Substitutions in a nanobody against a helix-turn-helix regulator

The target is a helix-turn-helix transcriptional regulator from Methylococcaceae.

Target sequence: MAITNSILPAAIDSLVRLPIVKQATGKSRTTIYRDIEKGLMTRPVKIGGDRSAWPQSEIVAINQARVAGKSDNEIKALVVSLEVARVAQ

Starting nanobody, numbered sequentially along the chain: QVQLVETGGGLVQPGGSLRLSCAASGFDIKFYIMGWARQVPGKGLEWVSRIFHGGKTVYQDSVKGRFTISRDNAKSTVYLQMNSLKPEDTAVYYCAKESYDGGYRSVLWGQGTQVTVSS

Co-folded model of the target and the binder:
């Protein structure tokens, strides 16, 4: 008999690593890092050691903007806003 | 054409509640930082609250626990639920859209709605 509560996850902003980002965006590693240099993708956060990850919500927001047909300039503006949100108190 | 239109202001007694609405048109609010600011009589404009892309919210210390910002992306509307209102909350409240076009921060303001908290 299970005695632990089985709780569906709350809306938690997961950190996703590069393989998931590649799958979610359809982009190669090289393209992802070029997009970061161009301001079209948020920079990853360090999650210990040399490992990097992204807030899943940022990947979703950028994908939604691309599906909606937003221009590169609009996506660059969104990316700045996403990074501003990281440090907002 | 991009517009923000605030409604829901009015006269309320101390301890009362109001819900402000900001109807946005001409853009998709989910891709922008949205917020509320207020013009207190005799003082400059001050921010009250902001809501970010992932649903993160931030508040001025004086309104934390009393005010709640939210949005409904499908209705293109941002809300400010104001509870436990105090006379010092009397102000014109403005909806705001914050964007970083070309890396430059800009803010679009609505026309404002008056909130008066008085006996």
């Amino acid at each position: 008999m299970a005695i632990t509560n089985s709780i569906l996850p709350a809306a938690i902003d997961s950190l996703v690593r590069l393989p998931i980002v590649k799958q979610a965006t359809g982009k190669s590693r090289t393209t992802i890092y070029r997009d970061i240099e161009k301001g079209l993708m948020t920079r990853p956060v360090k999650i210990g050691g040399d490992r990097s990850a992204w807030p899943q919500s940022e990947i979703v927001a950028i994908n939604q903007a691309r599906v909606a047909g937003k221009s590169d300039n609009e996506i660059k503006a969104l990316v700045v806003s996403l990074e501003v949100a990281r440090v907002a108190q | 054409q991009v517009q923000l239109v605030e409604t829901g202001g009015g006269l309320v007694q101390p301890g009362g509640s109001l819900r402000l609405s900001c109807a946005a048109s001409g853009f998709d609010i989910k891709f922008y930082i949205m917020g509320w600011a207020r013009q207190v009589p005799g003082k400059g404009l001050e921010w009250v609250s902001r809501i970010f892309h992932g649903g993160k919210t931030v508040y001025q210390d004086s309104v934390k626990g009393r005010f709640t910002i939210s949005r409904d992306n499908a209705k293109s509307t941002v809300y400010l639920q104001m509870n436990s209102l105090k006379p010092e909350d009397t102000a014109v409240y403005y909806c705001a859209k914050e964007s970083y076009d070309g890396g430059y921060r800009s803010v679009l303001w609505g026309q404002g709605t008056q909130v008066t908290v008085s006996s």

All structures and binding outcomes here are computed predictions, and none comes from an experiment.

What happens when the binder takes Phe31Tyr in CDR1 and Phe52Tyr in CDR2? It is predicted to bind worse, so the starting nanobody remains the working design. There, Phe31 rests against target Gln64, Ala65, Ala68 and Lys70, and Phe52 against target Ala85 and Ala88. Each substitution adds only a hydroxyl, which can be costly to bury without a hydrogen-bond partner. The new design cannot be placed reliably on the target, however, so the cause is uncertain.

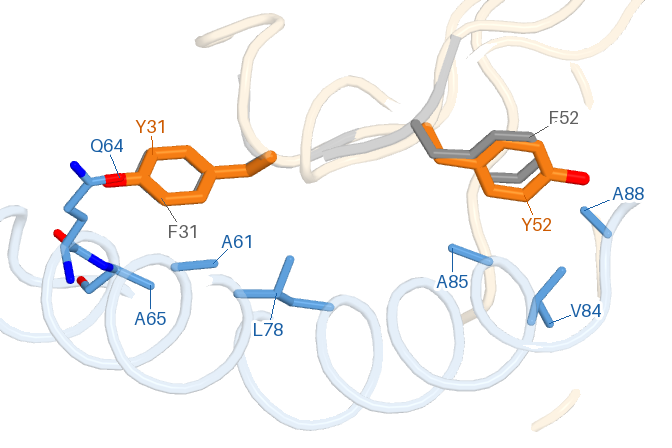
Phe31Tyr and Phe52Tyr are overlaid on the earlier pose, with old side chains gray, new ones orange, and target residues including Gln64, Ala65, Ala85 and Ala88 blue. Here and below, any dashes link polar atoms that lie close in one sampled model; the text goes by what most predictions agree on, which may be fewer bonds.

What if Phe31Tyr is paired with Val58Thr in CDR2? This design is predicted to bind far better and becomes the working design. Tyr31 lies against target Ala65, Lys70 and Leu78, with a hydrogen bond between its backbone and that of Leu78. Thr58, shaped like valine but more polar, keeps the contacts with target Ala88 and Gln89.

Elsewhere, binder Asp28 gains a salt bridge to target Lys70, binder Tyr32 meets target Ala77, and binder Ile33 reaches target Val84, while binder Tyr100 loses target Ser81 and Val84. This suggests that CDR1 settles more snugly against the target's helical surface, though neither substitution can take the credit alone.

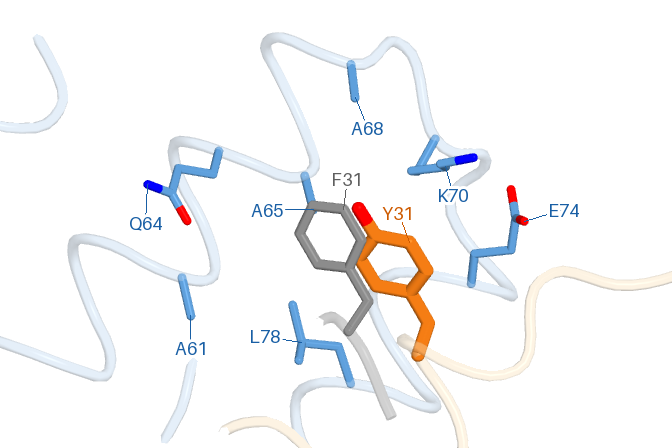
Phe31Tyr is shown with target Gln64, Ala65, Ala68, Lys70 and Leu78.

How does the binder fare with Tyr31Lys and Thr58Ser? Predicted binding is far worse, and both are dropped. No dependable pose emerges, but the old contacts suggest an explanation. Lysine replaces an aromatic ring with a positive charge near target Lys70, and serine removes a methyl group from the side chain that meets target Ala88 and Gln89.

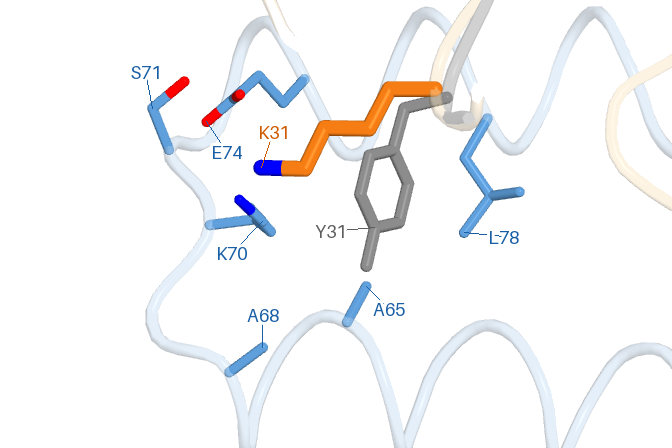
Tyr31Lys is laid onto the earlier pose beside target Ala65, Lys70, Glu74 and Leu78.

What follows from the reversion Tyr31Phe together with Phe52Thr? The design is expected to bind far worse and is set aside. In the working design, binder Phe52 spans target Ser81, Val84, Ala85 and Ala88, small side chains that leave room for a broad ring. Threonine is probably too short to cover them. The new pose is uncertain, and losing the hydroxyl of binder Tyr31 may also contribute.

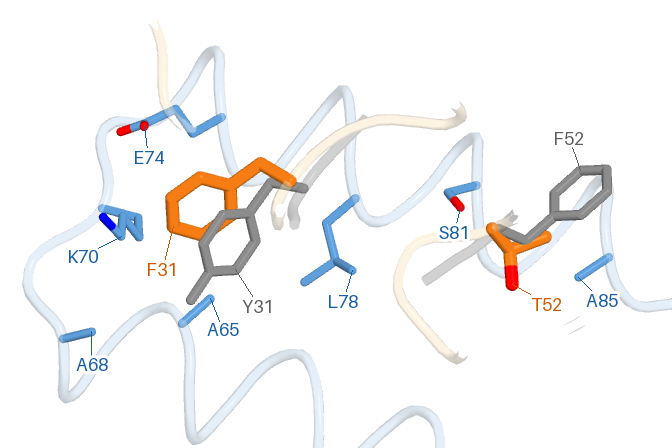
Tyr31Phe and Phe52Thr are superimposed on the earlier pose near target Lys70, Leu78, Ser81 and Ala85.

What do Tyr100Trp and Asp101Tyr do in CDR3? They make predicted binding worse, so neither is kept. Binder Tyr100 touches target Val80, and the larger tryptophan touches Ala77 as well. But binder Asp101 forms a salt bridge with target Lys76, whereas tyrosine there finds no lasting partner. The added nonpolar contact plausibly fails to repay the lost charge pair.

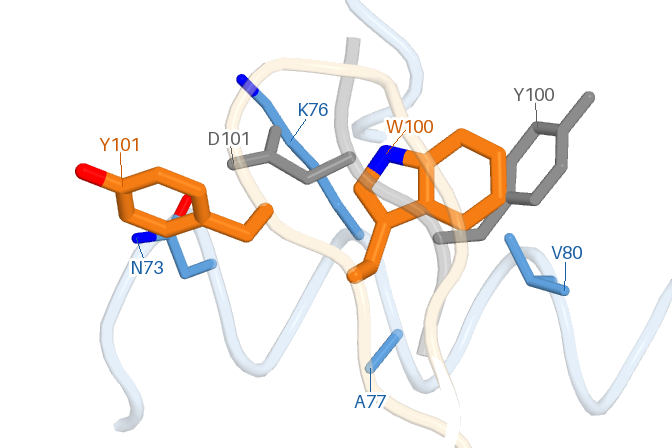
Tyr100Trp and Asp101Tyr appear with target Asn73, Lys76, Ala77 and Val80.

What is the effect of Lys30Glu in CDR1 with Gly54Pro in CDR2? The nanobody is predicted to bind better, and both substitutions join the working design. Neither position makes steady contact with the target before or after, although binder Tyr32 gains a contact with target Glu74. The contacts therefore explain little. Proline may stiffen CDR2 in a useful shape, or the charge reversal may alter how CDR1 sits, but both ideas are conjecture.

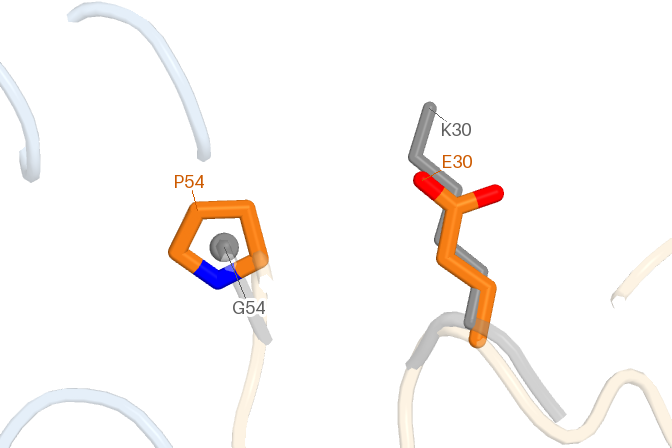
Lys30Glu and Gly54Pro are shown with no target residue near enough to draw.

How do the neighboring CDR2 substitutions Phe52Met and His53Ile turn out? Modelled binding becomes far worse, and the working design stands. Binder His53 leans on target Leu78 and has a backbone hydrogen bond to target Ser81, a residue that binder Phe52 also touches. A flexible methionine and a branched isoleucine may fit this helix less well than two flat rings, though there is no trustworthy new pose to confirm it.

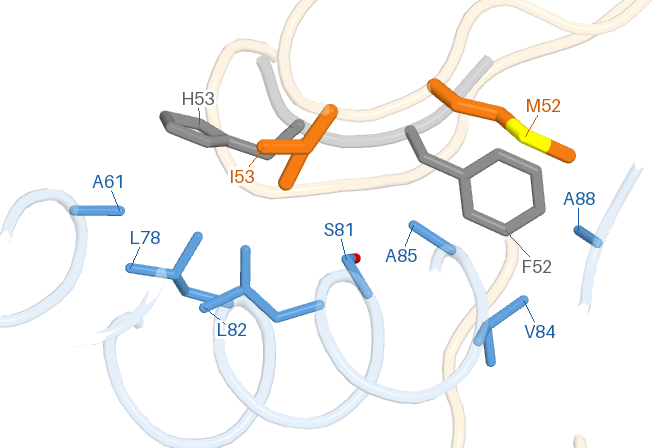
Phe52Met and His53Ile are drawn with target Leu78, Ser81, Val84, Ala85 and Ala88.

Where does Thr58Ala lead when combined with Ser99Asp in CDR3? This design is predicted to bind worse and is not adopted. Alanine only grazes target Ala88 and Gln89, and binder position 99 has no steady contact either way. Binder Lys64 gains a hydrogen bond to the backbone of target Gln89, but binder Tyr32 loses target Glu74 and binder Phe52 loses target Ser81. The shorter side chain may loosen the fit, although an indirect effect of the new charge is also possible.

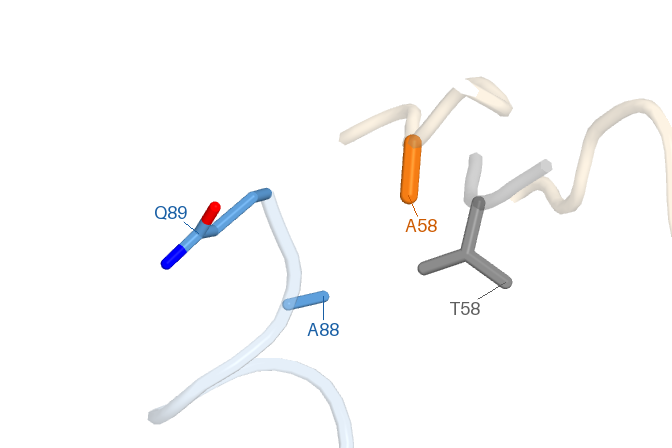
Thr58Ala is shown beside target Ala88 and Gln89.

Suppose the binder takes Ile33Arg in CDR1 and Tyr100Phe: what then? The prediction is for far worse binding, so both are discarded. Binder Ile33 nestles against target Val80, Ser81 and Val84, and binder Tyr100 shares Val80. A long, charged arginine seems poorly suited to those valines. Without a reliable pose, its effect is hard to separate from the loss of the tyrosine hydroxyl.

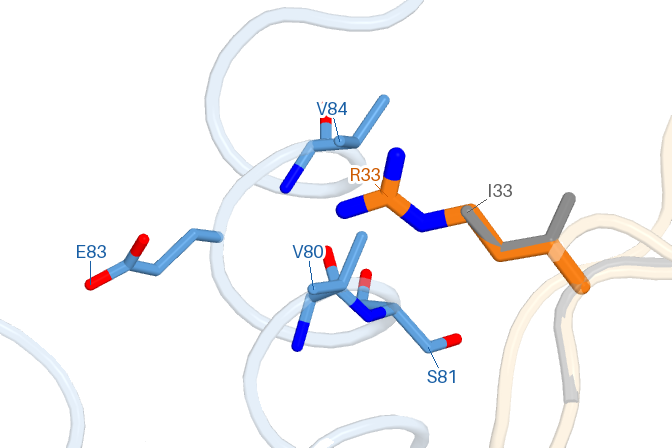
Ile33Arg is overlaid on the earlier pose with target Val80, Ser81, Glu83 and Val84.

What about Tyr32Phe and Ile33Leu, both in CDR1? The pair is predicted to bind far worse and is left behind. Binder Tyr32, which contacts target Glu74 and Ala77, loses its hydroxyl, while leucine moves the branch point of the side chain facing target Val80, Ser81 and Val84. The resulting complex is uncertain, but such a large loss from conservative changes suggests that exact shape or polarity matters here.

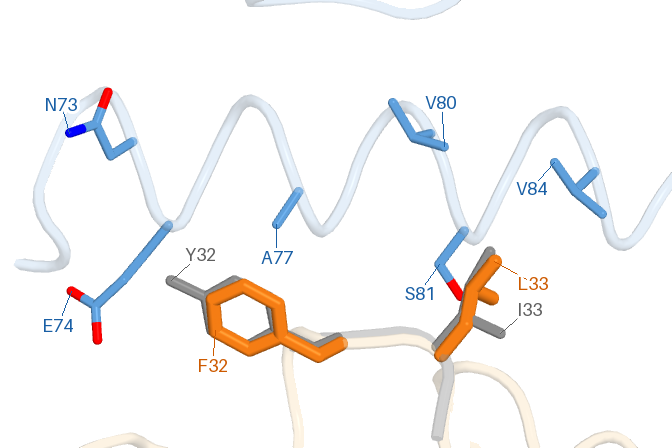
Tyr32Phe and Ile33Leu appear among target Glu74, Ala77, Val80, Ser81 and Val84.

How does a design with Phe52Gly and Tyr100Met compare? Its computed binding is far worse, leaving the working design unchanged. Glycine removes the whole side chain that covers target Ser81, Val84, Ala85 and Ala88, and makes the backbone more flexible. Methionine replaces the ring beside target Val80. Lost packing is a likely cause, though the design finds no convincing position on the target.

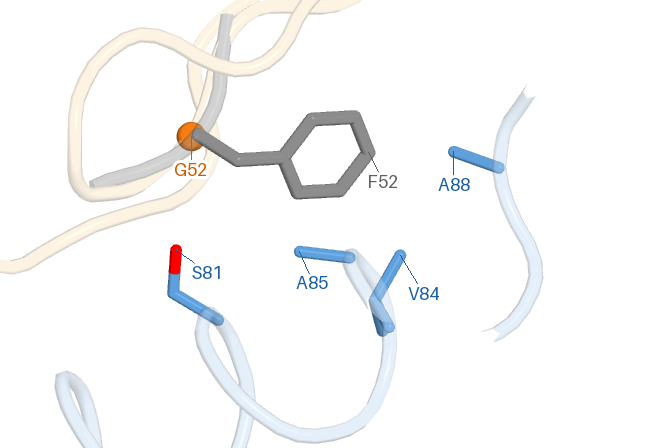
Phe52Gly is drawn with target Ser81, Val84, Ala85 and Ala88.

What results from Tyr31Phe with Phe52Leu? The binder is expected to bind far worse, and neither substitution is retained. Phe31 keeps target Lys70 and Leu78, including the backbone hydrogen bond, but loses Ala65. Leu52 reaches only target Val84, giving up Ser81, Ala85 and Ala88, and binder Thr58 loses target Gln89. Leucine is hydrophobic but apparently lacks the ring's reach. Since contacts thin at both substituted positions, the blame may be shared.

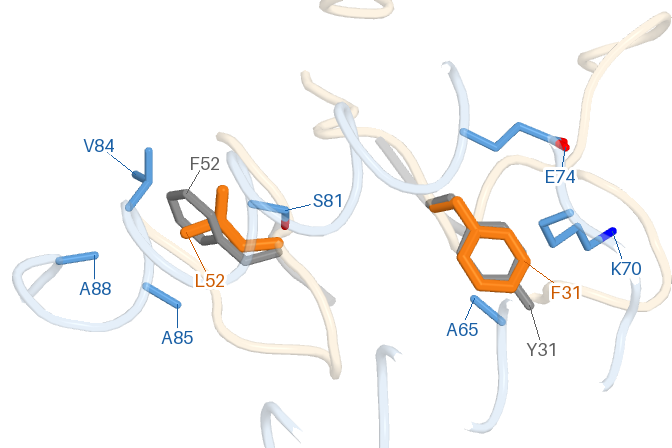
Tyr31Phe and Phe52Leu are shown with target Ala65, Lys70, Ser81, Val84, Ala85 and Ala88.

And if Phe52Leu comes with Thr58Tyr? Binding is again predicted to be far worse, so the working design holds. Leucine may leave part of the target helix uncovered, as in the previous design, while a bulky tyrosine could crowd target Ala88 and Gln89 where threonine fits. Both readings rest on earlier contacts, because this design has no well-defined pose.

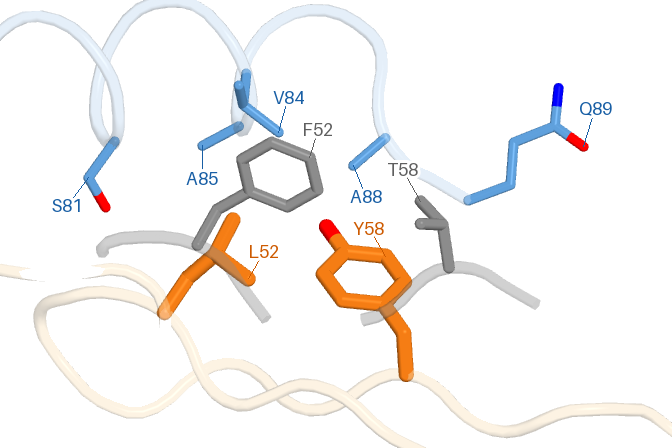
Phe52Leu and Thr58Tyr appear beside target Ser81, Val84, Ala85, Ala88 and Gln89.

What comes of Tyr32Asn and Phe52Gln? Together they give far worse predicted binding and are not carried forward. Smaller polar amides replace the ring against target Glu74 and Ala77 and the ring against target Ser81, Val84, Ala85 and Ala88. Amides offer less nonpolar surface and cost more to remove from water, which may account for the result, although their placement is unresolved.

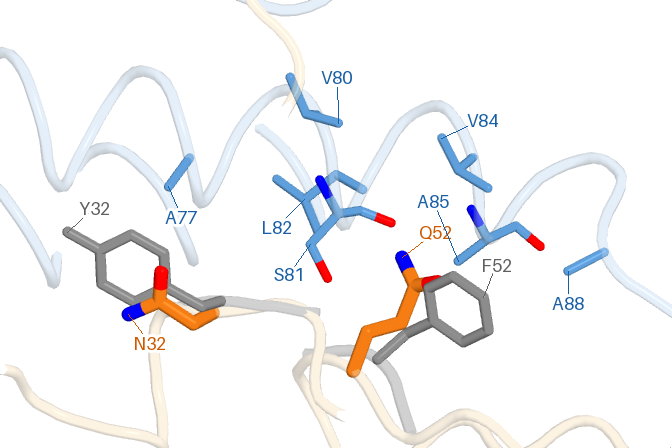
Tyr32Asn and Phe52Gln are laid onto the earlier pose near target Ala77, Ser81, Val84 and Ala85.

How does the binder respond to Asp28Trp in CDR1 with His53Ile? It is predicted to bind far worse, and both are rejected. Binder Asp28 pairs with target Lys70 while lying near the like charge of target Glu74. Tryptophan would relieve that repulsion but forfeit the salt bridge, and isoleucine could disturb the histidine's contacts with target Leu78 and Ser81. The model is too uncertain to show which matters more.

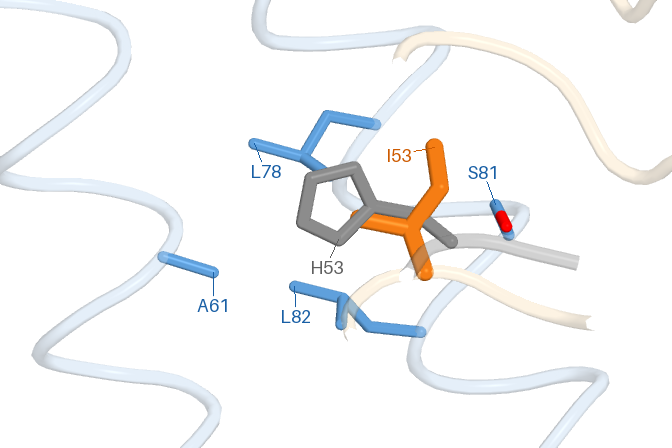
His53Ile is shown with target Ala61, Leu78, Ser81 and Leu82.

What if His53Ile is instead accompanied by Ile33Val? The computed outcome is far worse binding, and the working design stays. Valine trims a carbon from the side chain against target Val80, Ser81 and Val84, possibly leaving a gap, though no firm pose is available. Every design containing His53Ile has fared far worse, which casts suspicion on it, but each also carries another substitution.

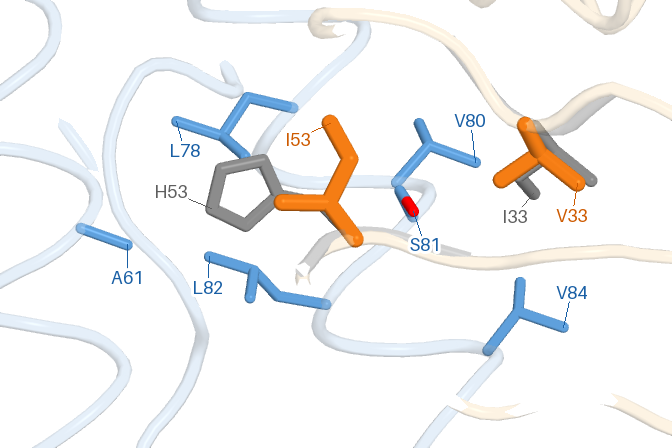
Ile33Val and His53Ile are superimposed on the earlier pose with target Leu78, Val80, Ser81 and Val84.

What do Tyr31Arg and Phe52Met bring? The design is expected to bind far worse and is passed over. Like lysine earlier, arginine would put a positive charge near target Lys70, while methionine gives up the ring over target Val84 and Ala85. Repulsion and poorer packing are reasonable guesses, since the new contacts cannot be established.

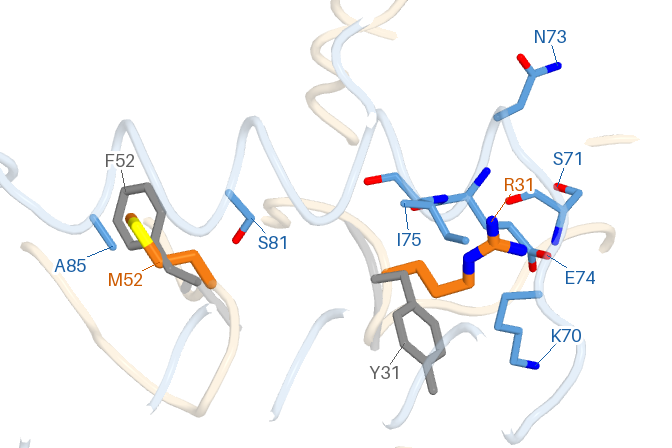
Tyr31Arg and Phe52Met are overlaid on the earlier pose beside target Lys70, Glu74, Ser81 and Ala85.

How do Tyr31Trp and Tyr32Met play out? Predicted binding is far worse, so both tyrosines remain. Tryptophan is aromatic but may be too large for the space among target Ala65, Lys70 and Leu78. Methionine lacks the ring and hydroxyl of the residue that meets target Glu74 and Ala77. With the pose in doubt, either or both could be responsible.

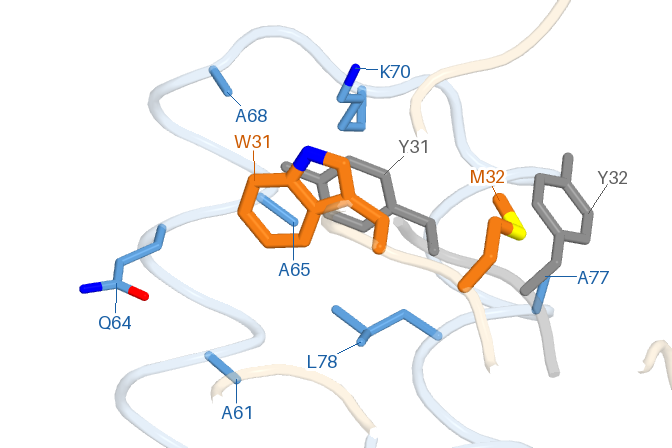
Tyr31Trp and Tyr32Met are drawn with target Ala65, Lys70, Ala77 and Leu78.

The best design overall carries Lys30Glu, Phe31Tyr, Gly54Pro and Val58Thr. It is predicted to bind far better than the starting nanobody, and its interface is modelled with confidence.

Final sequence: QVQLVETGGGLVQPGGSLRLSCAASGFDIEYYIMGWARQVPGKGLEWVSRIFHPGKTTYQDSVKGRFTISRDNAKSTVYLQMNSLKPEDTAVYYCAKESYDGGYRSVLWGQGTQVTVSS

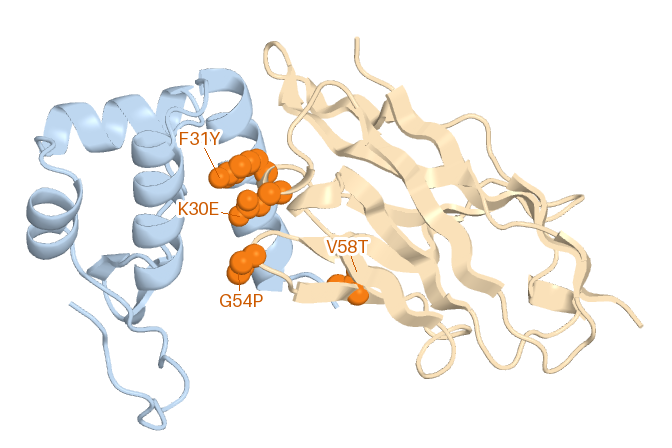
The whole final complex shows the target in pale blue and the binder in pale orange, with side chains that differ from the start as orange spheres.

Against this target, the predictions favor closely fitted rings and nonpolar side chains along the helical face from target Ala77 to Ala85. In the binder's CDR1, that means Tyr31 against target Ala65, Lys70 and Leu78, Tyr32 against target Glu74 and Ala77, and the branched Ile33 against target Val80, Ser81 and Val84. In CDR2, it means the broad ring of Phe52 over the small target residues from Ser81 to Ala88, His53 beside target Leu78, and a compact Thr58 at target Ala88 and Gln89.

Around this core, the favored model has binder Tyr100 on target Val80 and binder Lys56 hydrogen-bonded to the backbone of target Ala85 and Ala88. It keeps acidic side chains at binder positions 28 and 101, the partners of target Lys70 and Lys76. Binder Glu30 and Pro54 are favored as a pair, apparently indirectly.

The predictions disfavor designs that put positive charge at binder position 31 or 33, replace Phe52 or His53, give up a salt bridge, or shrink or greatly enlarge Thr58. Because every substitution comes with a partner, these preferences are firmer for the combinations than for any single residue.